Biochemist: A loop histidine sits among the residues this 66-residue minibinder is modelled to touch. The target is the tellurium resistance protein TehB from Sulfurovum sp., possibly one domain of it.

Target sequence: MAIEDKERWNTKYQNKQTPNLPTEIVKEYASFSSGKVALDVACGLGRHSKYLAKQGFKVDALDISSVAISKLQNIENITAIEVDFDTYTLQKEKYDLIVCTYYLERKIFSQMIDALKPNGILIMETFIQHAINEREPSNPLFMLHSGELESFFKKRCEILHIKEWIDSDYQGFKTMKTSMVARKKRE

Starting binder: QSREEAREETIDVIRELTRNIWKKYGGDVAAAKKEIRLQVLSIALQSGLFNEAEAEQLVKEGYAMR

This is the structural model for those sequences.
């Protein structure tokens, strides 16, 4: 799985098959962070890392793709690291802001909360399983379910934003998406 | 967060979503069970907190919530 993901994403990044602009949710909610230490989970070619760096954040940009990470070297305020989240553990209470878009790894949900400082902000946006989706997933066990983000994160976070809507994937197919902004509760 | 706390929170998520599935399908029991199984296995196994036997037990418990 990890090596197959790495090769697949390296090919996509070399062919520039991924979006290069920050998402609206990150642009709208990054300023809710009270501090400037950020994590970009599965950062790809770094659209969010670059945006956040320009907003004054010091960004850890983590991705499995060596191609993506190589393209992020030597950029001011970005520390780009090749990682496999199957084996990598996030440092606890390090980040004021975590961004995780179009990447699903349930094993790191609790780790992302733990990696936030108190009152830290998590921004997520990704696909969810729905009958309207025009593309079938390669493995349906890797799909997020309607209401799952809110149900999980409300246990330890205050939910500042939650939305599910019909949109298009990067190839134009209908897909249901979700976005969430959560603030870590004091524990 | 302790592993035991993470497991309990995950079970709570599973139960909440399962209630919503039963409401969604009304009397279509076969369709509801199919979705419950996919949802429970997705969440339980991909969390890294449950083995296969535990995840199957959670599926059976979800069926019983009808």
């Amino acid at each position: 799985m990890a090596i197959e993901d790495k090769e697949r994403w390296n090919t996509k990044y070399q062919n520039k098959q991924t979006p290069n602009l920050p998402t609206e949710i990150v642009k709208e909610y990054a300023s809710f962070s009270s501090g400037k230490v950020a994590l970009d989970v599965a950062c790809g070619l770094g659209r969010h890392s670059k945006y956040l760096a320009k907003q004054g954040f010091k960004v850890d940009a983590l991705d499995i793709s060596s191609v993506a990470i190589s393209k992020l070297q030597n950029i001011e305020n970005i520390t780009a690291i090749e990682v496999d989240f199957d084996t990598y553990t996030l440092q606890k209470e390090k980040y004021d802001l975590i961004v995780c878009t179009y990447y699903l790894e349930r094993k790191i949900f609790s780790q992302m909360i733990d990696a936030l400082k108190p009152n830290g902000i998590l921004i997520m946006e990704t696909f969810i399983q729905h009958a309207i989706n025009e593309r079938e997933p390669s493995n349906p066990l890797f799909m997020l379910h309607s209401g799952e983000l809110e149900s999980f994160f409300k246990k330890r976070c205050e939910i500042l934003h939650i939305k599910e809507w019909i949109d298009s994937d990067y190839q134009g197919f209908k897909t249901m998406k979700t976005s969430m902004v959560a603030r870590k509760k004091r524990e | 967060q302790s592993r035991e706390e993470a497991r309990e929170e995950t079970i709570d998520v599973i139960r909440e979503l399962t209630r919503n599935i039963w409401k969604k399908y009304g009397g279509d029991v076969a369709a509801a069970k199919k979705e419950i199984r996919l949802q429970v296995l997705s969440i339980a196994l991909q969390s890294g907190l449950f083995n296969e036997a535990e995840a199957e037990q959670l599926v059976k418990e979800g069926y019983a919530m009808r």

Structural biologist: That is TehB's H145. The binder's helix 2 lies against it, while helix 1 runs past the target's S151, F152, K154 and K155. The structures and every shift in binding are computed, with no measurement to confirm them. Each round is compared with the reference, the best design so far.

Biochemist: Consider binder substitution L38->S. Does it raise, lower or preserve binding?

Structural biologist: Lowers it sharply, in the prediction. In helix 2, L38 rests against the target's P140 and H145; with serine, the binder cannot be placed reliably. A small polar side chain probably cannot cover those rings as leucine does.

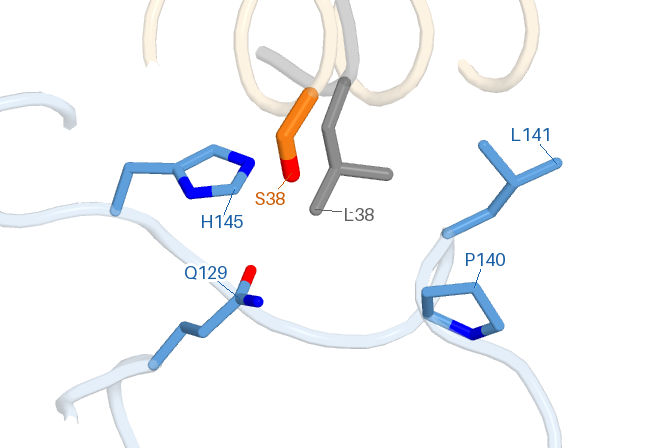
L38->S near target Q129, P140, L141 and H145, with the old side chain gray, the new one orange and target residues blue. Dashes in these pictures mark polar contacts in a single prediction; some don't hold up in repeat predictions, and the text doesn't count them.

Biochemist: What does Q39->M do to affinity?

Structural biologist: Raises predicted affinity greatly, making this the reference. Both side chains reach from helix 2 to target H145, but flexible, nonpolar methionine may fit the ring without the cost of burying an amide. Binder Q46 meanwhile loses contact with target R106.

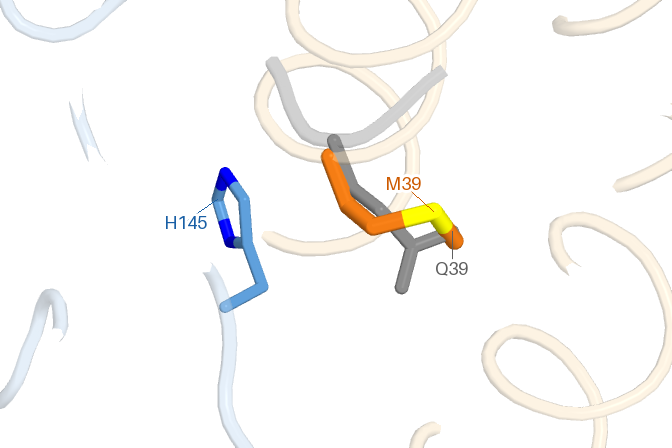
Q39->M beside target H145.

Biochemist: Does T10->N favour binding or disfavour it?

Structural biologist: Favours it, as modelled, and it is carried forward. T10, in helix 1, has no stable target contact, and asparagine only grazes TehB's F152, which hardly explains the gain.

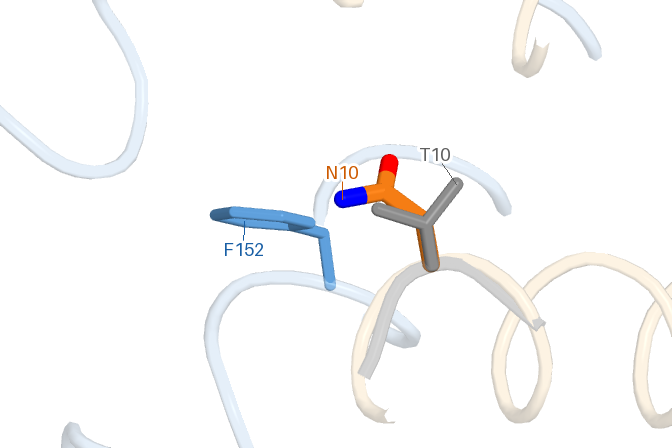
T10->N near target F152.

Biochemist: Consider E16->A with Q46->R. Is binding raised, lowered or preserved?

Structural biologist: Predicted binding falls steeply. In helix 1, alanine gives up E16's hydrogen bond to target S151 and salt bridge to K154. In helix 2, arginine keeps the contact with target F142, meets R106 and forms a salt bridge with E105, while binder S42 loses a backbone hydrogen bond to R106. The losses may outweigh the gains, but neither substitution is tested alone.

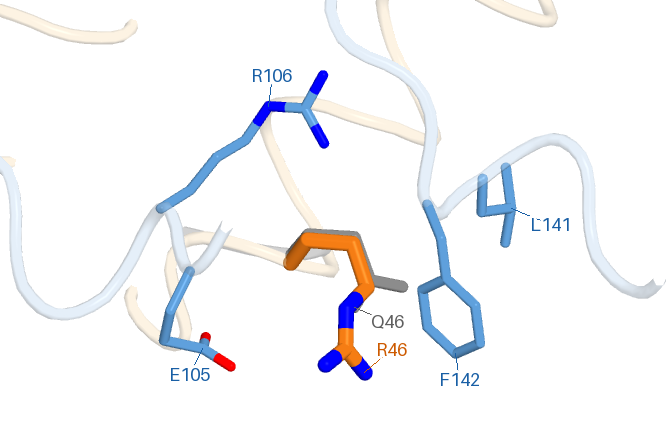
Q46->R among target E105, R106, L141 and F142.

Biochemist: What do A6->M and Q46->G do to affinity?

Structural biologist: They raise computed affinity, and both join the reference. Methionine reaches from helix 1 to target S110, where alanine has no steady partner. Glycine gives up target F142 and only brushes E105, R106 and K107, while binder L38 gains target Q129. The credit cannot be divided between them.

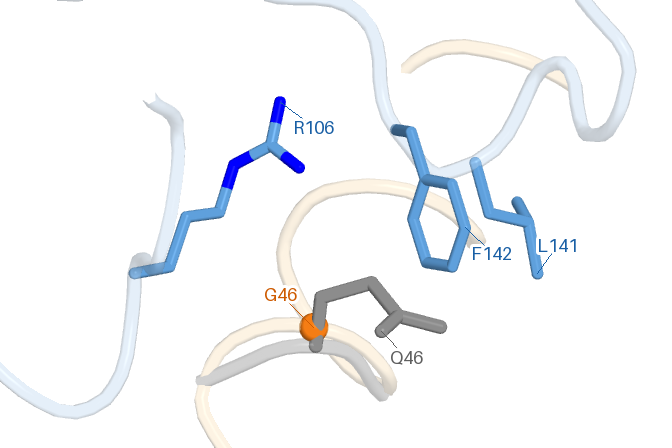
Q46->G near target R106, L141 and F142.

Biochemist: Does D12->E with S47->E favour binding or disfavour it?

Structural biologist: Strongly disfavours it, by prediction. In helix 1, D12's salt bridge to target K155 becomes a simple contact. Binder position 47 goes from skimming target R106 and K107 to leaning on R106 without a salt bridge, and binder M6 leaves target S110. Either substitution could be responsible.

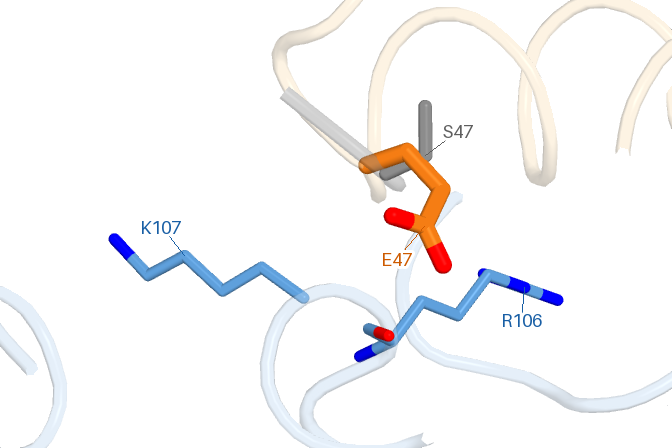
S47->E beside target R106 and K107.

Biochemist: Consider V13->I. Does it raise, lower or preserve binding?

Structural biologist: Lowers it, in the model. V13, in helix 1, nestles against target S151 and F152. Isoleucine also reaches K155, but binder Q1 and M6 stop packing against target R156 and S110, respectively. The extra bulk may nudge the helix away.

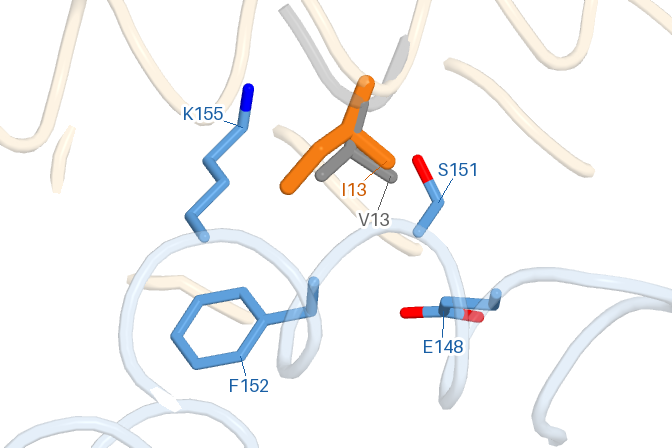
V13->I among target E148, S151, F152 and K155.

Biochemist: What do E9->R and D12->N do to affinity?

Structural biologist: Expected affinity drops heavily, and no dependable binding arrangement emerges. In the reference, both helix 1 acids meet target K155, D12 through a salt bridge. Removing two negative charges and adding a positive one probably suits that lysine poorly, though their separate effects are unknown.

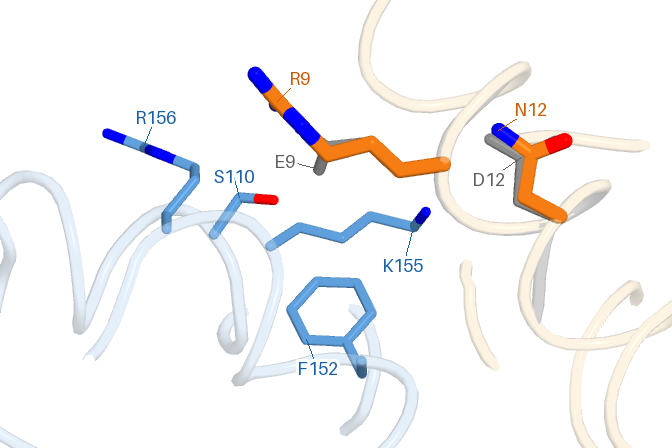
E9->R and D12->N, laid onto the earlier design's pose, near target S110, F152, K155 and R156.

Biochemist: Does M39->Y favour binding or disfavour it?

Structural biologist: It is predicted to disfavour it strongly. Tyrosine still meets target H145, but binder L17 loses target G147 and binder L38 loses target Q129. A rigid ring may prevent the close seating that methionine allows.

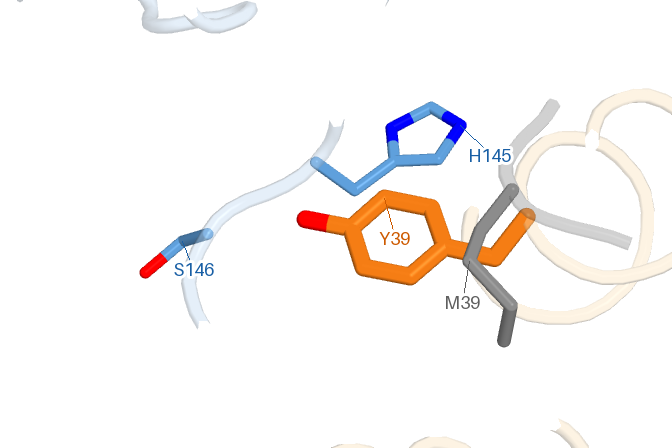
M39->Y beside target H145 and S146.

Biochemist: Consider E4->S. Does binding rise, fall or hold?

Structural biologist: Computed binding roughly holds, and the reference keeps E4. Neither side chain at this helix 1 position steadily touches TehB. Binder L38 loses target Q129, apparently at little cost.

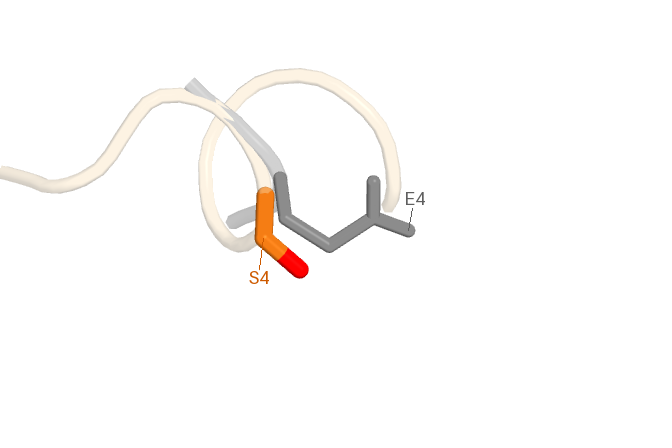
E4->S, with no target residue close enough to draw.

Biochemist: What does G26->A do to affinity?

Structural biologist: Nothing meaningful; predicted affinity holds steady, and G26 stays. This binder loop position has no lasting target contact with either residue.

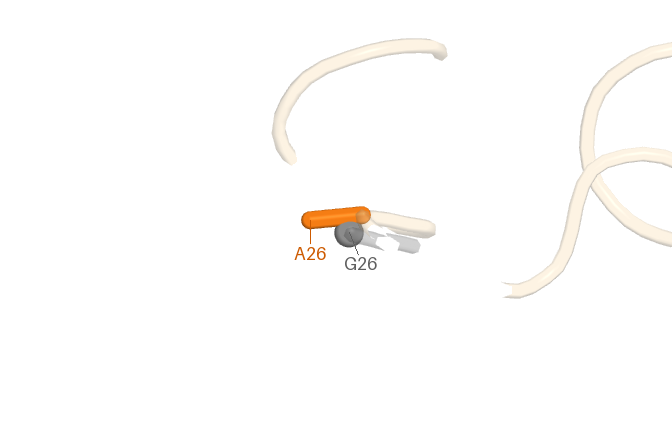
G26->A, with no target residue within drawing range.

Biochemist: Does D12->Y favour binding or disfavour it?

Structural biologist: Neither, the prediction suggests, so D12 remains. Tyrosine trades the salt bridge with target K155 for packing against K154. A ring lying along lysine's hydrocarbon stem may compensate for the lost charge pair.

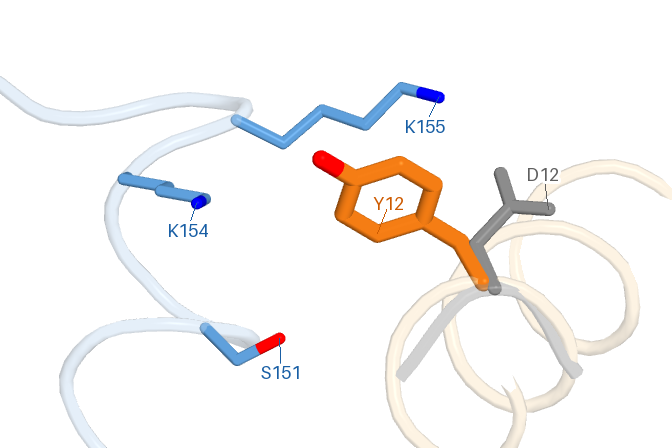
D12->Y near target S151, K154 and K155.

Biochemist: Consider I43->N. Does it raise, lower or preserve binding?

Structural biologist: Lowers it, as computed. I43, in helix 2, presses against target E148, whereas asparagine makes only glancing contact with R106, H145 and E148. Even glutamate has a nonpolar stretch, which isoleucine probably covers better.

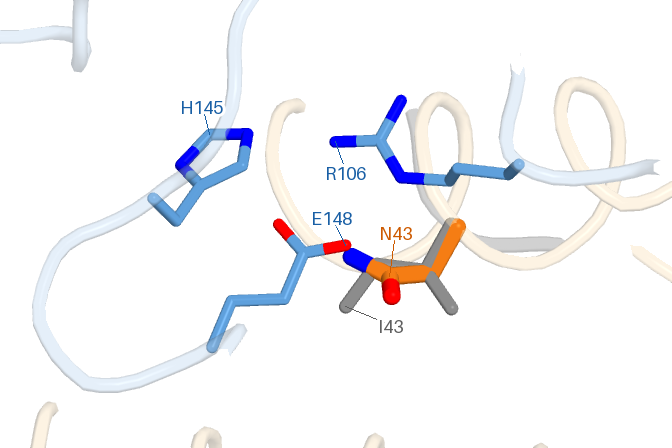
I43->N among target R106, H145 and E148.

Biochemist: What do D12->A and M39->Q do to affinity?

Structural biologist: They cut predicted affinity severely, leaving no trustworthy pose. The binder gives up both the acid that pairs with target K155 and the methionine on target H145. The earlier gain from Q39->M points to the reversal as a cause, though alanine may contribute.

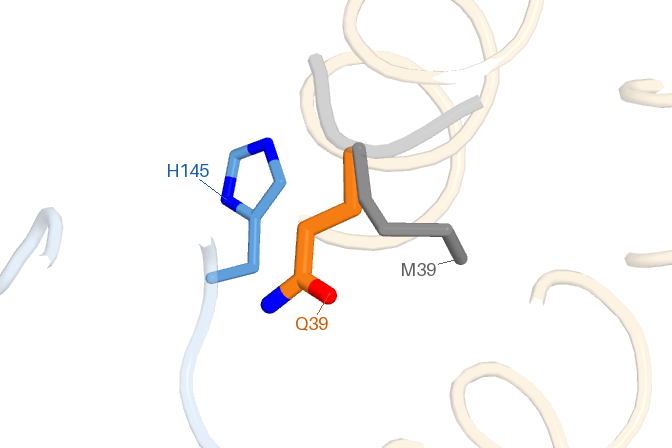
M39->Q beside target H145.

Biochemist: Does M39->R favour binding or disfavour it?

Structural biologist: Disfavours it greatly in the model, which finds no convincing placement. Arginine is long and flexible like methionine, so its bulky, charged tip is the likely problem beside target H145.

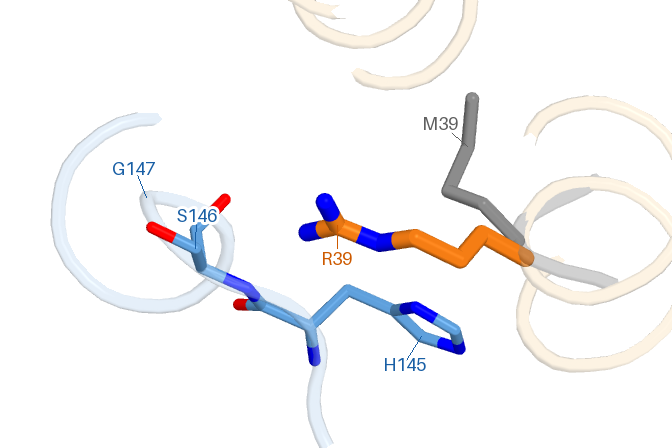
M39->R, laid onto the earlier design's pose, near target H145, S146 and G147.

Biochemist: Consider V13->L. Is binding raised, lowered or preserved?

Structural biologist: Lowered, by prediction. Leucine keeps target S151 and F152 and adds E148, but binder E9 loses target K155. As with isoleucine, a larger side chain gains a neighbour while contact elsewhere slips, suggesting room for little more than valine.

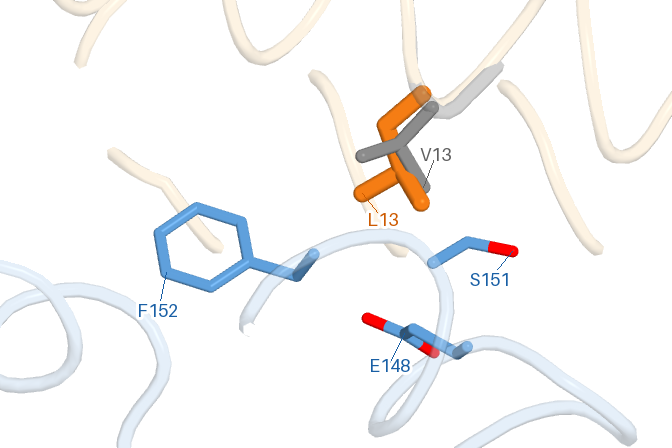
V13->L among target E148, S151 and F152.

Biochemist: Which design comes out best overall?

Structural biologist: The one carrying A6->M, T10->N, Q39->M and Q46->G. It is predicted to bind far better than the start, with a confidently modelled interface.

Final binder: QSREEMREENIDVIRELTRNIWKKYGGDVAAAKKEIRLMVLSIALGSGLFNEAEAEQLVKEGYAMR

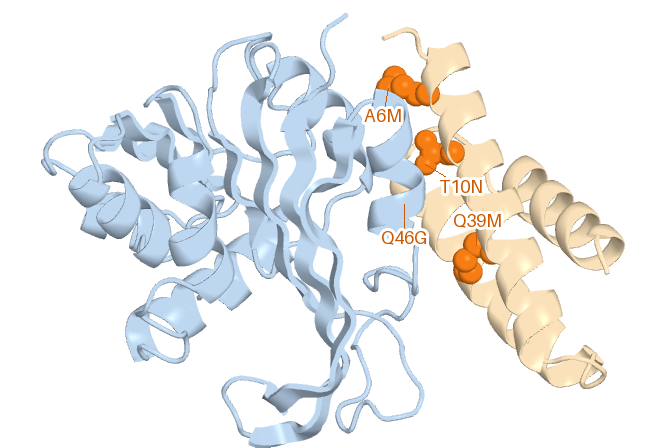
The final complex, with the target pale blue, the binder pale orange and side chains that differ from the start as orange spheres.

Biochemist: So what does this target want from a binder?

Structural biologist: The predictions favour nonpolar side chains on helix 2: leucine at 38 against target P140 and H145, methionine at 39 against H145, and isoleucine at 43 against E148. Binder S42 adds hydrogen bonds to target H145 and R106, though it is never varied.

On helix 1, they favour a compact valine at 13 against target S151 and F152, with the acids E9, D12 and E16 facing target K154 and K155. Those acids are mostly changed in paired substitutions, and tyrosine serves about equally at 12. Binder N10 helps for unclear reasons, while M6 and G46 are supported only together.

The things to avoid are small polar residues at 38 or 43, glutamine, tyrosine or arginine at 39, extra bulk at 13 and, more tentatively, positive charge facing TehB's K155.